The starting design is a nanobody modelled against a helix-turn-helix domain protein from Tautonia, which it meets with all three CDR loops and part of its framework. Residues are numbered sequentially along each chain, without an antibody numbering scheme.

Target: MNRDVDAYRRVDADCSMPGEAMGSTPIGRVTWRLADIAEALGVSRRALERERSAGRLPKPDLTIGRMPLWRPETIRGWIERGGRP

Starting nanobody: QVQLQESGGGLVQAGGSLRLSCAASGTTFRFSEEGWYRQAPGKEREFVAAIYTGGFTDYADSVKGRFTISRDNAKNTVYLQMNSLKPEDTAVYYCAVYEFDGDTGYFKRYWGQGTQVTVSS

Predicted complex (target, then binder):
């Protein structure tokens, strides 16, 4: 079968995996609202809200009023951890 | 199974340009994130650039303004255009892609084998 999507087995994903030494967001950086994350990932907002309610999203980096915001590197780190907070 | 093949590496003089390619095969699914990482000898691997399904991009501070990530969906290929290269850009460059699994809520990750970029002064 040509389609092996089991990304957490011992495939290339476990060898020489870089990614944890990312620098800080520069001054003037863009932060992402939950809707921005959903769009970036190509998923519905409701699916992402489900993930957040299940505790699978990292904590927001800041909140403006009641709007939680994440830095891009926070979301990237979450993706690199396979979707674990 | 997804297979990634990087190409476009090589030797270039400082100030020069290279374009890396990462061709994905074995799937027609779009990835949530497609990106480039690099590892210089004796150093930790570091993030370089990423492009997301929605077209958002992100770059490491050290490459902003010099590198551009882009995607050709018809060819299932991601590119890294590297301009104004410096000796400190010398590294093995790896592409990585992440697919979100809506059923489990987790990401699947695939790595390429790497391509060497060497920038001489």
């Amino acid at each position: 079968m040509n389609r092996d999507v089991d990304a957490y087995r011992r495939v290339d994903a476990d060898c020489s995996m870089p990614g944890e030494a990312m620098g800080s967001t520069p001054i003037g950086r863009v932060t992402w609202r939950l809707a921005d994350i959903a769009e970036a990932l190509g998923v519905s907002r409701r699916a992402l809200e489900r993930e957040r309610s299940a505790g699978r999203l990292p904590k927001p980096d800041l909140t403006i009023g009641r709007m939680p915001l994440w830095r891009p590197e926070t979301i990237r780190g979450w993706i690199e951890r396979g979707g674990r907070p | 199974q997804v297979q990634l093949q990087e190409s476009g590496g090589g030797l270039v003089q400082a100030g020069g340009s290279l374009r890396l390619s990462c061709a994905a095969s074995g799937t027609t699914f779009r990835f949530s994130e497609e990106g480039w990482y690099r590892q210089a000898p004796g150093k930790e691997r570091e993030f370089v650039a990423a492009i997301y399904t929605g077209g958002f991009t992100d770059y490491a501070d050290s490459v902003k303004g010099r590198f551009t990530i882009s995607r050709d969906n018809a060819k299932n290929t991601v590119y890294l255009q590297m301009n104004s290269l410096k000796p400190e850009d010398t590294a093995v460059y790896y592409c990585a892609v992440y697919e979100f699994d809506g059923d489990t809520g987790y990401f699947k990750r695939y790595w390429g084998q790497g391509t060497q970029v060497t920038v001489s002064s």

S32 in CDR1 hydrogen-bonds to the backbone of target L41, and CDR2 lies alongside, with T53 and G54 bonding to the backbone of target A40. Binder D58 forms a salt bridge with target R76, while framework Y37 hydrogen-bonds to target E80. In CDR3, F100 rests against target V43 and E51, and F107 against W78, I79, G82 and G83.

All structures and binding effects described here come from computation, not experiment. Each mutant is compared with the baseline, the best design up to that point.

With F29L, predicted affinity decreases. F29 in CDR1 has no lasting contact with the target, yet the leucine mutant cannot be placed reliably. The ring may help shape its own loop, but the contacts do not explain the loss.

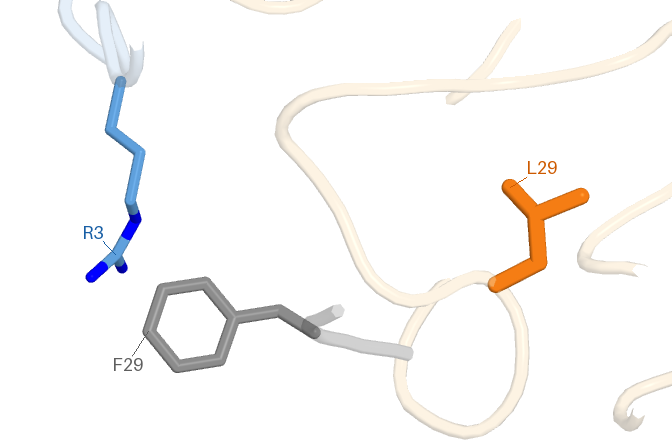
F29L overlaid on the earlier pose near target R3, with the old side chain in gray, the new one in orange and target residues in blue. Only one of the repeated predictions is pictured each time, with dashes for its possible hydrogen bonds; only those that persist from model to model count as bonds in the text.

F107L also lowers predicted affinity. The CDR3 phenylalanine lies against target W78 and I79, at the end of a helix, and G82 and G83 in the following loop, forming a backbone hydrogen bond with G82. With leucine, the binding mode is uncertain. A branched side chain probably covers this surface less well than a flat ring.

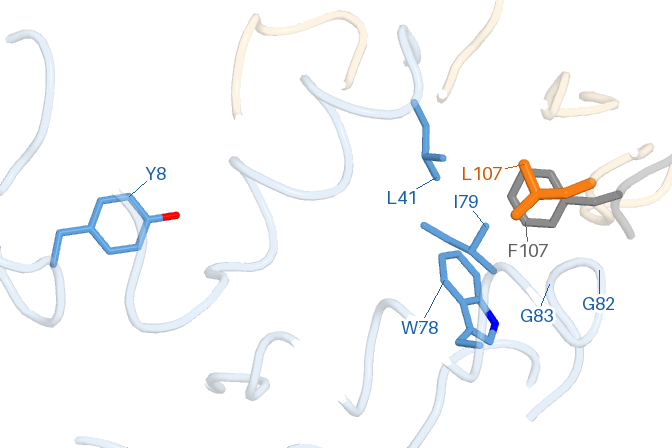
F107L with target Y8, L41, W78, I79, G82 and G83.

For G105T, predicted affinity goes down. This CDR3 glycine only grazes target E51 and R56, and the threonine mutant finds no dependable placement. Glycine permits backbone angles that a β-branched residue resists, so the swap may strain the loop.

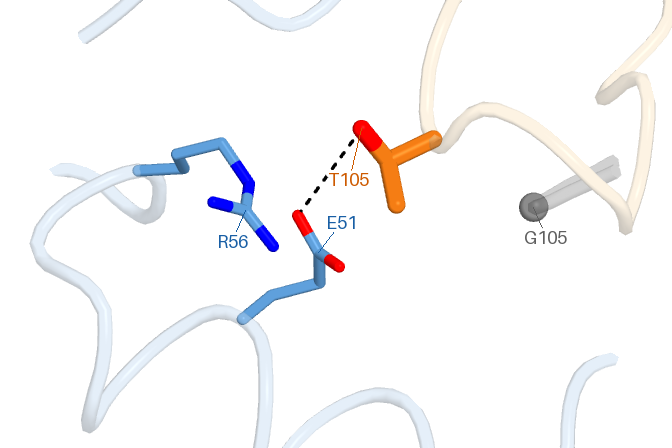
G105T beside target E51 and R56.

T53A brings a large increase in predicted affinity and becomes the baseline. In CDR2, threonine bonds to target A40 through its backbone and leans on G42. Alanine keeps that bond but contacts L41 instead, and the nanobody repositions, giving up the contact of Y52 with target A40 and the bond from G54 to target E39. The smaller side chain seems to allow a better fit against the end of this helix, despite those losses.

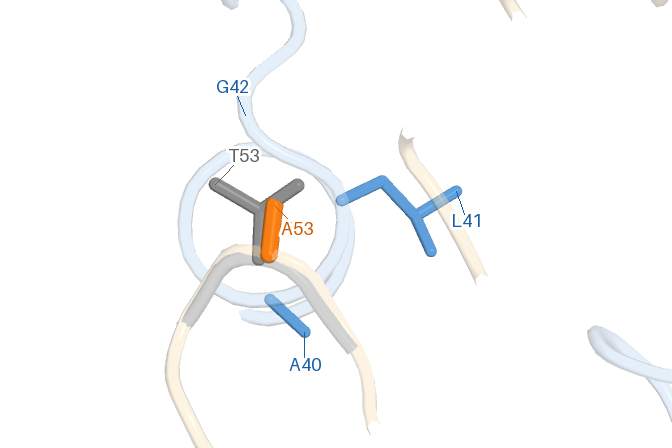
T53A with target A40, L41 and G42, the old binder overlaid on the new pose.

Predicted affinity decreases sharply with F56Y. In the new baseline, this CDR2 ring sits among target Y8, W32 and P72, a largely nonpolar group. Adding a hydroxyl leaves the complex poorly defined, perhaps because the polar group lacks room or a hydrogen-bonding partner.

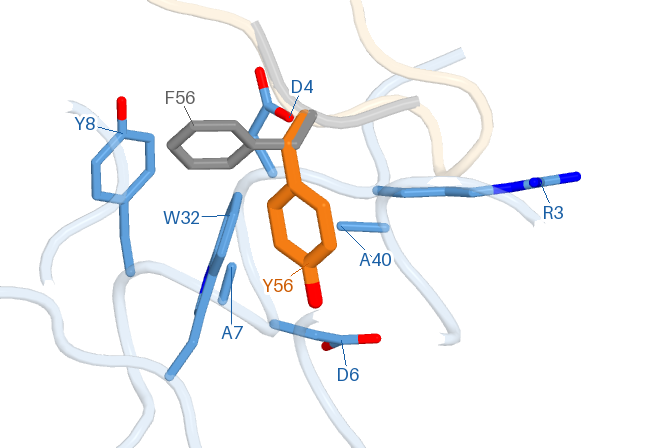
F56Y overlaid on the earlier pose, with target residues including Y8, W32 and A40.

F107L, now on the T53A background, causes a large drop in predicted affinity. The phenylalanine has kept its contacts with target W78, I79, G82 and G83 through the repositioning, and leucine again yields no trustworthy arrangement. The change in CDR2 does not appear to make this ring dispensable.

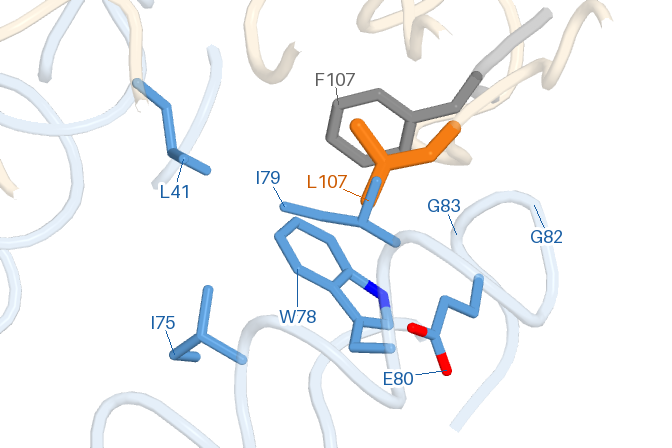
F107L overlaid on the earlier pose, with target residues including W78, I79, G82 and G83.

Under F107M, predicted affinity likewise decreases steeply. Methionine is longer and more flexible than leucine, but it too leaves the placement unresolved when it replaces the ring beside target W78 and I79. Hydrophobicity alone therefore seems insufficient here, and aromatic shape probably matters.

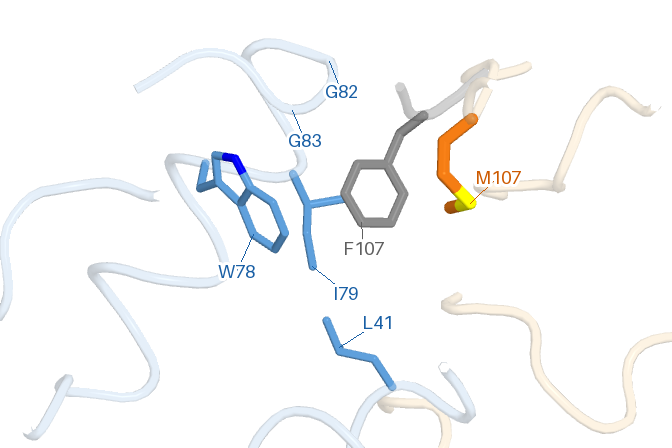
F107M overlaid on the earlier pose, with target L41, W78, I79, G82 and G83.

G102I greatly reduces predicted affinity. The backbone of this CDR3 glycine hydrogen-bonds to target R50, whereas the isoleucine mutant has no well-defined bound position. A bulky, branched residue may disfavor the loop shape that presents the backbone to the arginine.

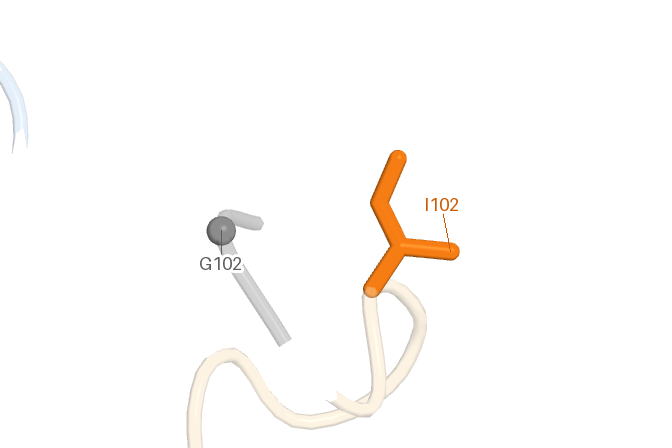
G102I overlaid on the earlier pose, with no target residue close enough to draw.

With D58N, the model predicts a decrease in affinity. The CDR2 aspartate forms a salt bridge with target R76, while the neutral asparagine merely brushes P72, E73 and R76. As the nanobody moves, Y52 trades target L41 for A40, Y106 trades R84 for G82, G54 regains its bond to E39, and E33 draws away from the like-charged E80. These rearrangements apparently cannot make up for the lost charge pair.

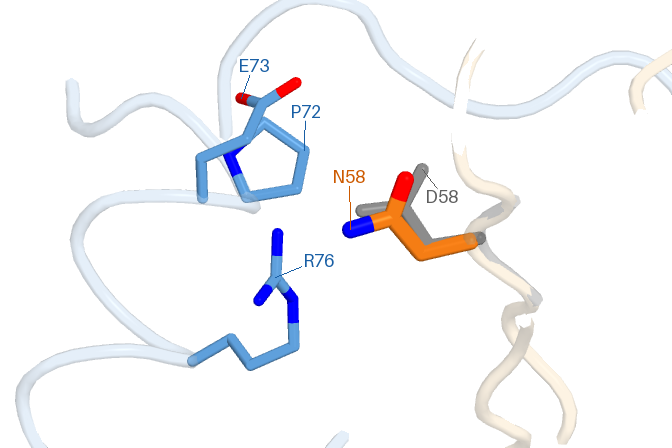
D58N with target P72, E73 and R76, the old binder overlaid on the new pose.

Predicted affinity increases greatly with Y52F, which joins T53A in the baseline. The CDR2 tyrosine touches target L41, while phenylalanine reaches R76 and I79 as well, and binder E33 now settles against target I79 and E80. Removing the hydroxyl probably lets the ring nestle between the two helices without burying a polar group.

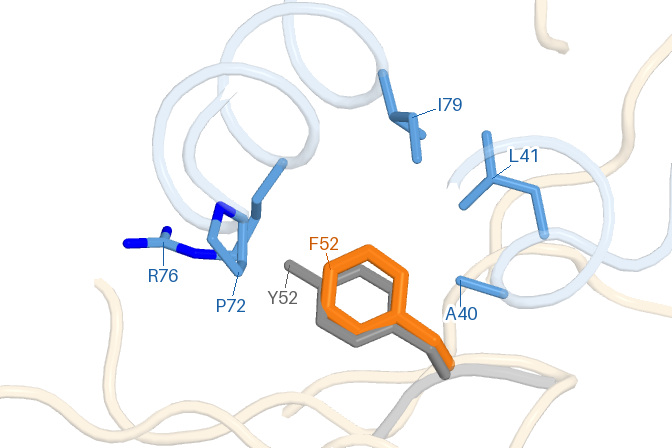
Y52F with target A40, L41, P72, R76 and I79.

Applied to Y52F + T53A, F107L lowers predicted affinity by a wide margin. The ring still covers target W78, I79, G82 and G83 in this baseline, and the leucine mutant once more lacks a convincing binding mode. The extra contact of F52 with target I79 seems to be no substitute.

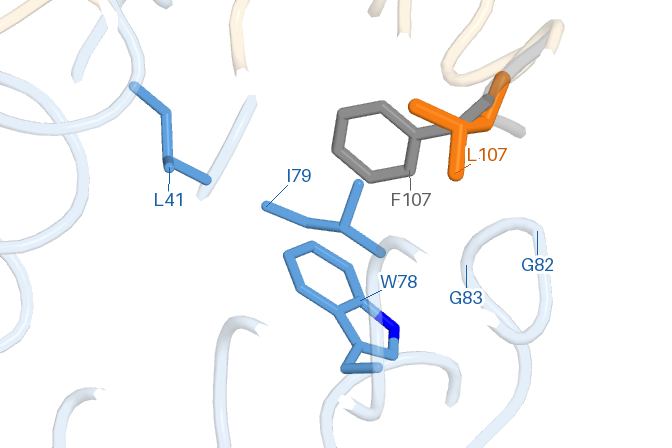
F107L overlaid on the earlier pose, with target L41, W78, I79, G82 and G83.

T57A leaves predicted affinity essentially unchanged and is not carried forward. Although position 57 lies between two interface residues of CDR2, neither threonine nor alanine engages the target persistently, which is consistent with a side chain facing away from it.

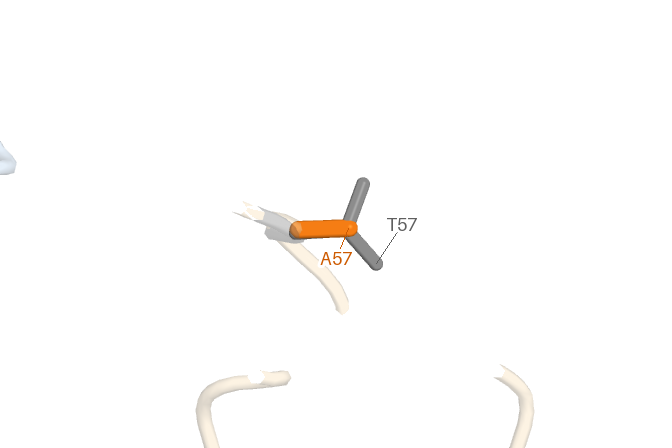
T57A, with no target residue close enough to draw.

For F31R, predicted affinity falls a long way. Neither side chain at this CDR1 position holds a contact with the target, but binder E33 loses its packing against target I79 and E80, and F52 loses I79. The effect looks indirect: F31 may support neighboring interface residues in a way that a flexible, charged arginine cannot.

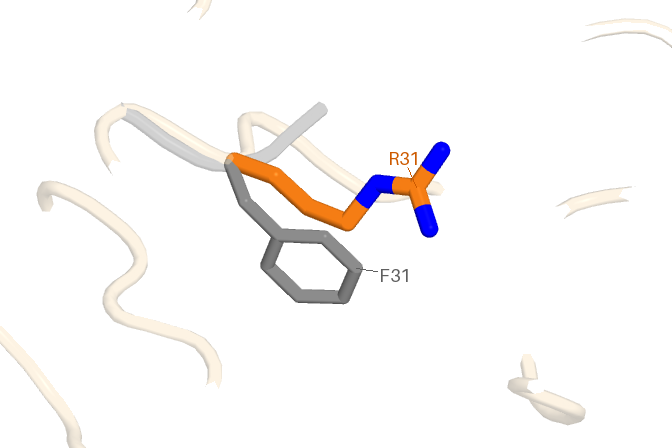
F31R, with no target residue close enough to draw.

E33W produces a large decrease in predicted affinity. The CDR1 glutamate lies against target R76, I79 and E80, with its charge close to that of E80. Tryptophan removes this apparent repulsion and still touches R76 and I79, but loses E80, while binder F52 switches from target R76 to A40. The bulky indole may crowd F52, and glutamate may have benefited from the positive charge of R76.

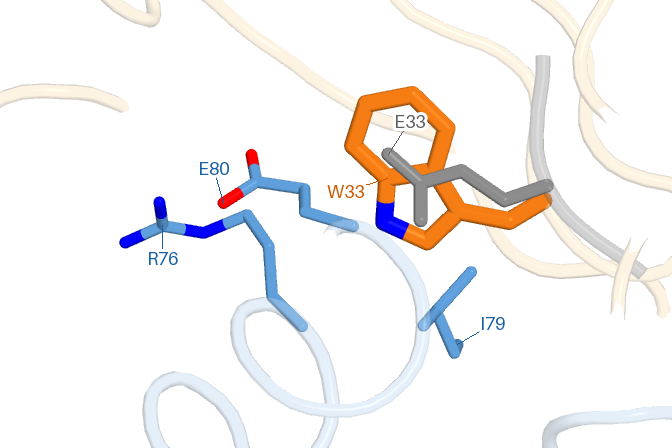
E33W with target R76, I79 and E80.

With G105Y, predicted affinity decreases strongly. Where glycine only skims target E51 and R56, tyrosine presses against R50 and E51, but binder F100 loses its own contact with E51. Taken with G105T, this suggests that the position needs the small size or flexibility of glycine more than it needs new contacts.

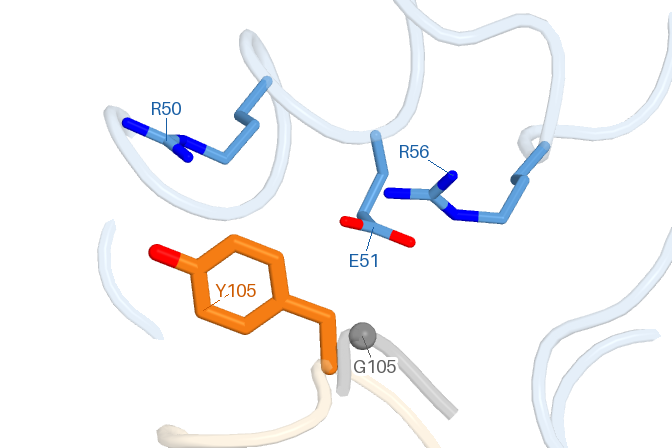
G105Y with target R50, E51 and R56.

Y59S makes no appreciable difference to predicted affinity, and the baseline keeps its tyrosine. Neither residue at this CDR2 position maintains contact with the target, so the ring seems to contribute little to the interface.

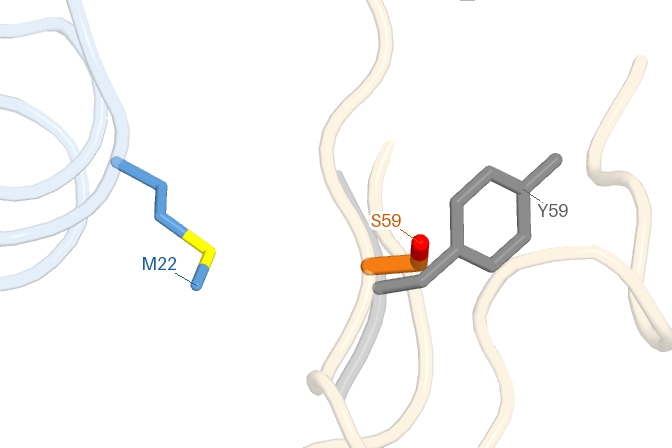
Y59S with target M22.

The best design overall is Y52F + T53A, with a confidently modelled interface and far higher predicted affinity than the starting nanobody.

Final nanobody: QVQLQESGGGLVQAGGSLRLSCAASGTTFRFSEEGWYRQAPGKEREFVAAIFAGGFTDYADSVKGRFTISRDNAKNTVYLQMNSLKPEDTAVYYCAVYEFDGDTGYFKRYWGQGTQVTVSS

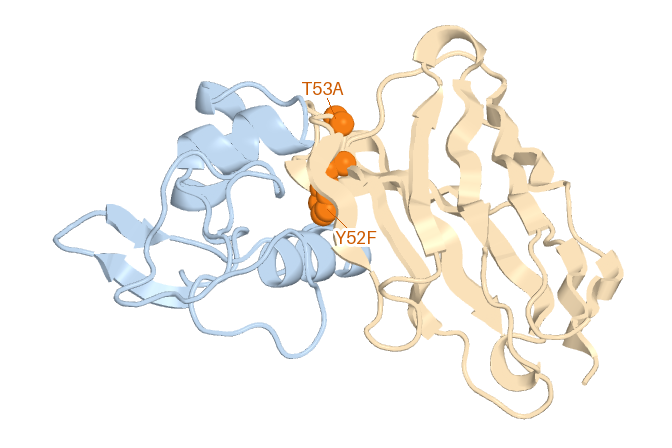
The whole final complex, with the target in pale blue, the binder in pale orange and the side chains that differ from the start as orange spheres.

Against this target, the predictions favor unhydroxylated aromatic rings at three binder positions: F52 against target L41, R76 and I79, F56 against V30, W32 and P72, and F107 against W78, I79, G82 and G83. They also favor a small residue at binder 53, whose backbone bonds to target A40, and a negative charge at binder 58 to pair with target R76. Binder S32, Y37, F47, G54, Y98, F100 and Y106 complete the modelled interface, though no mutant tests them.

The predictions argue against hydroxyls on rings 52 and 56, aliphatic replacements for F107, tryptophan in place of E33, and bulky or branched residues at the CDR3 glycines 102 and 105. Lack of target contact does not make a position free to change: T57 and Y59 tolerate smaller residues, but the models favor keeping the rings of F29 and F31, probably for their support of CDR1.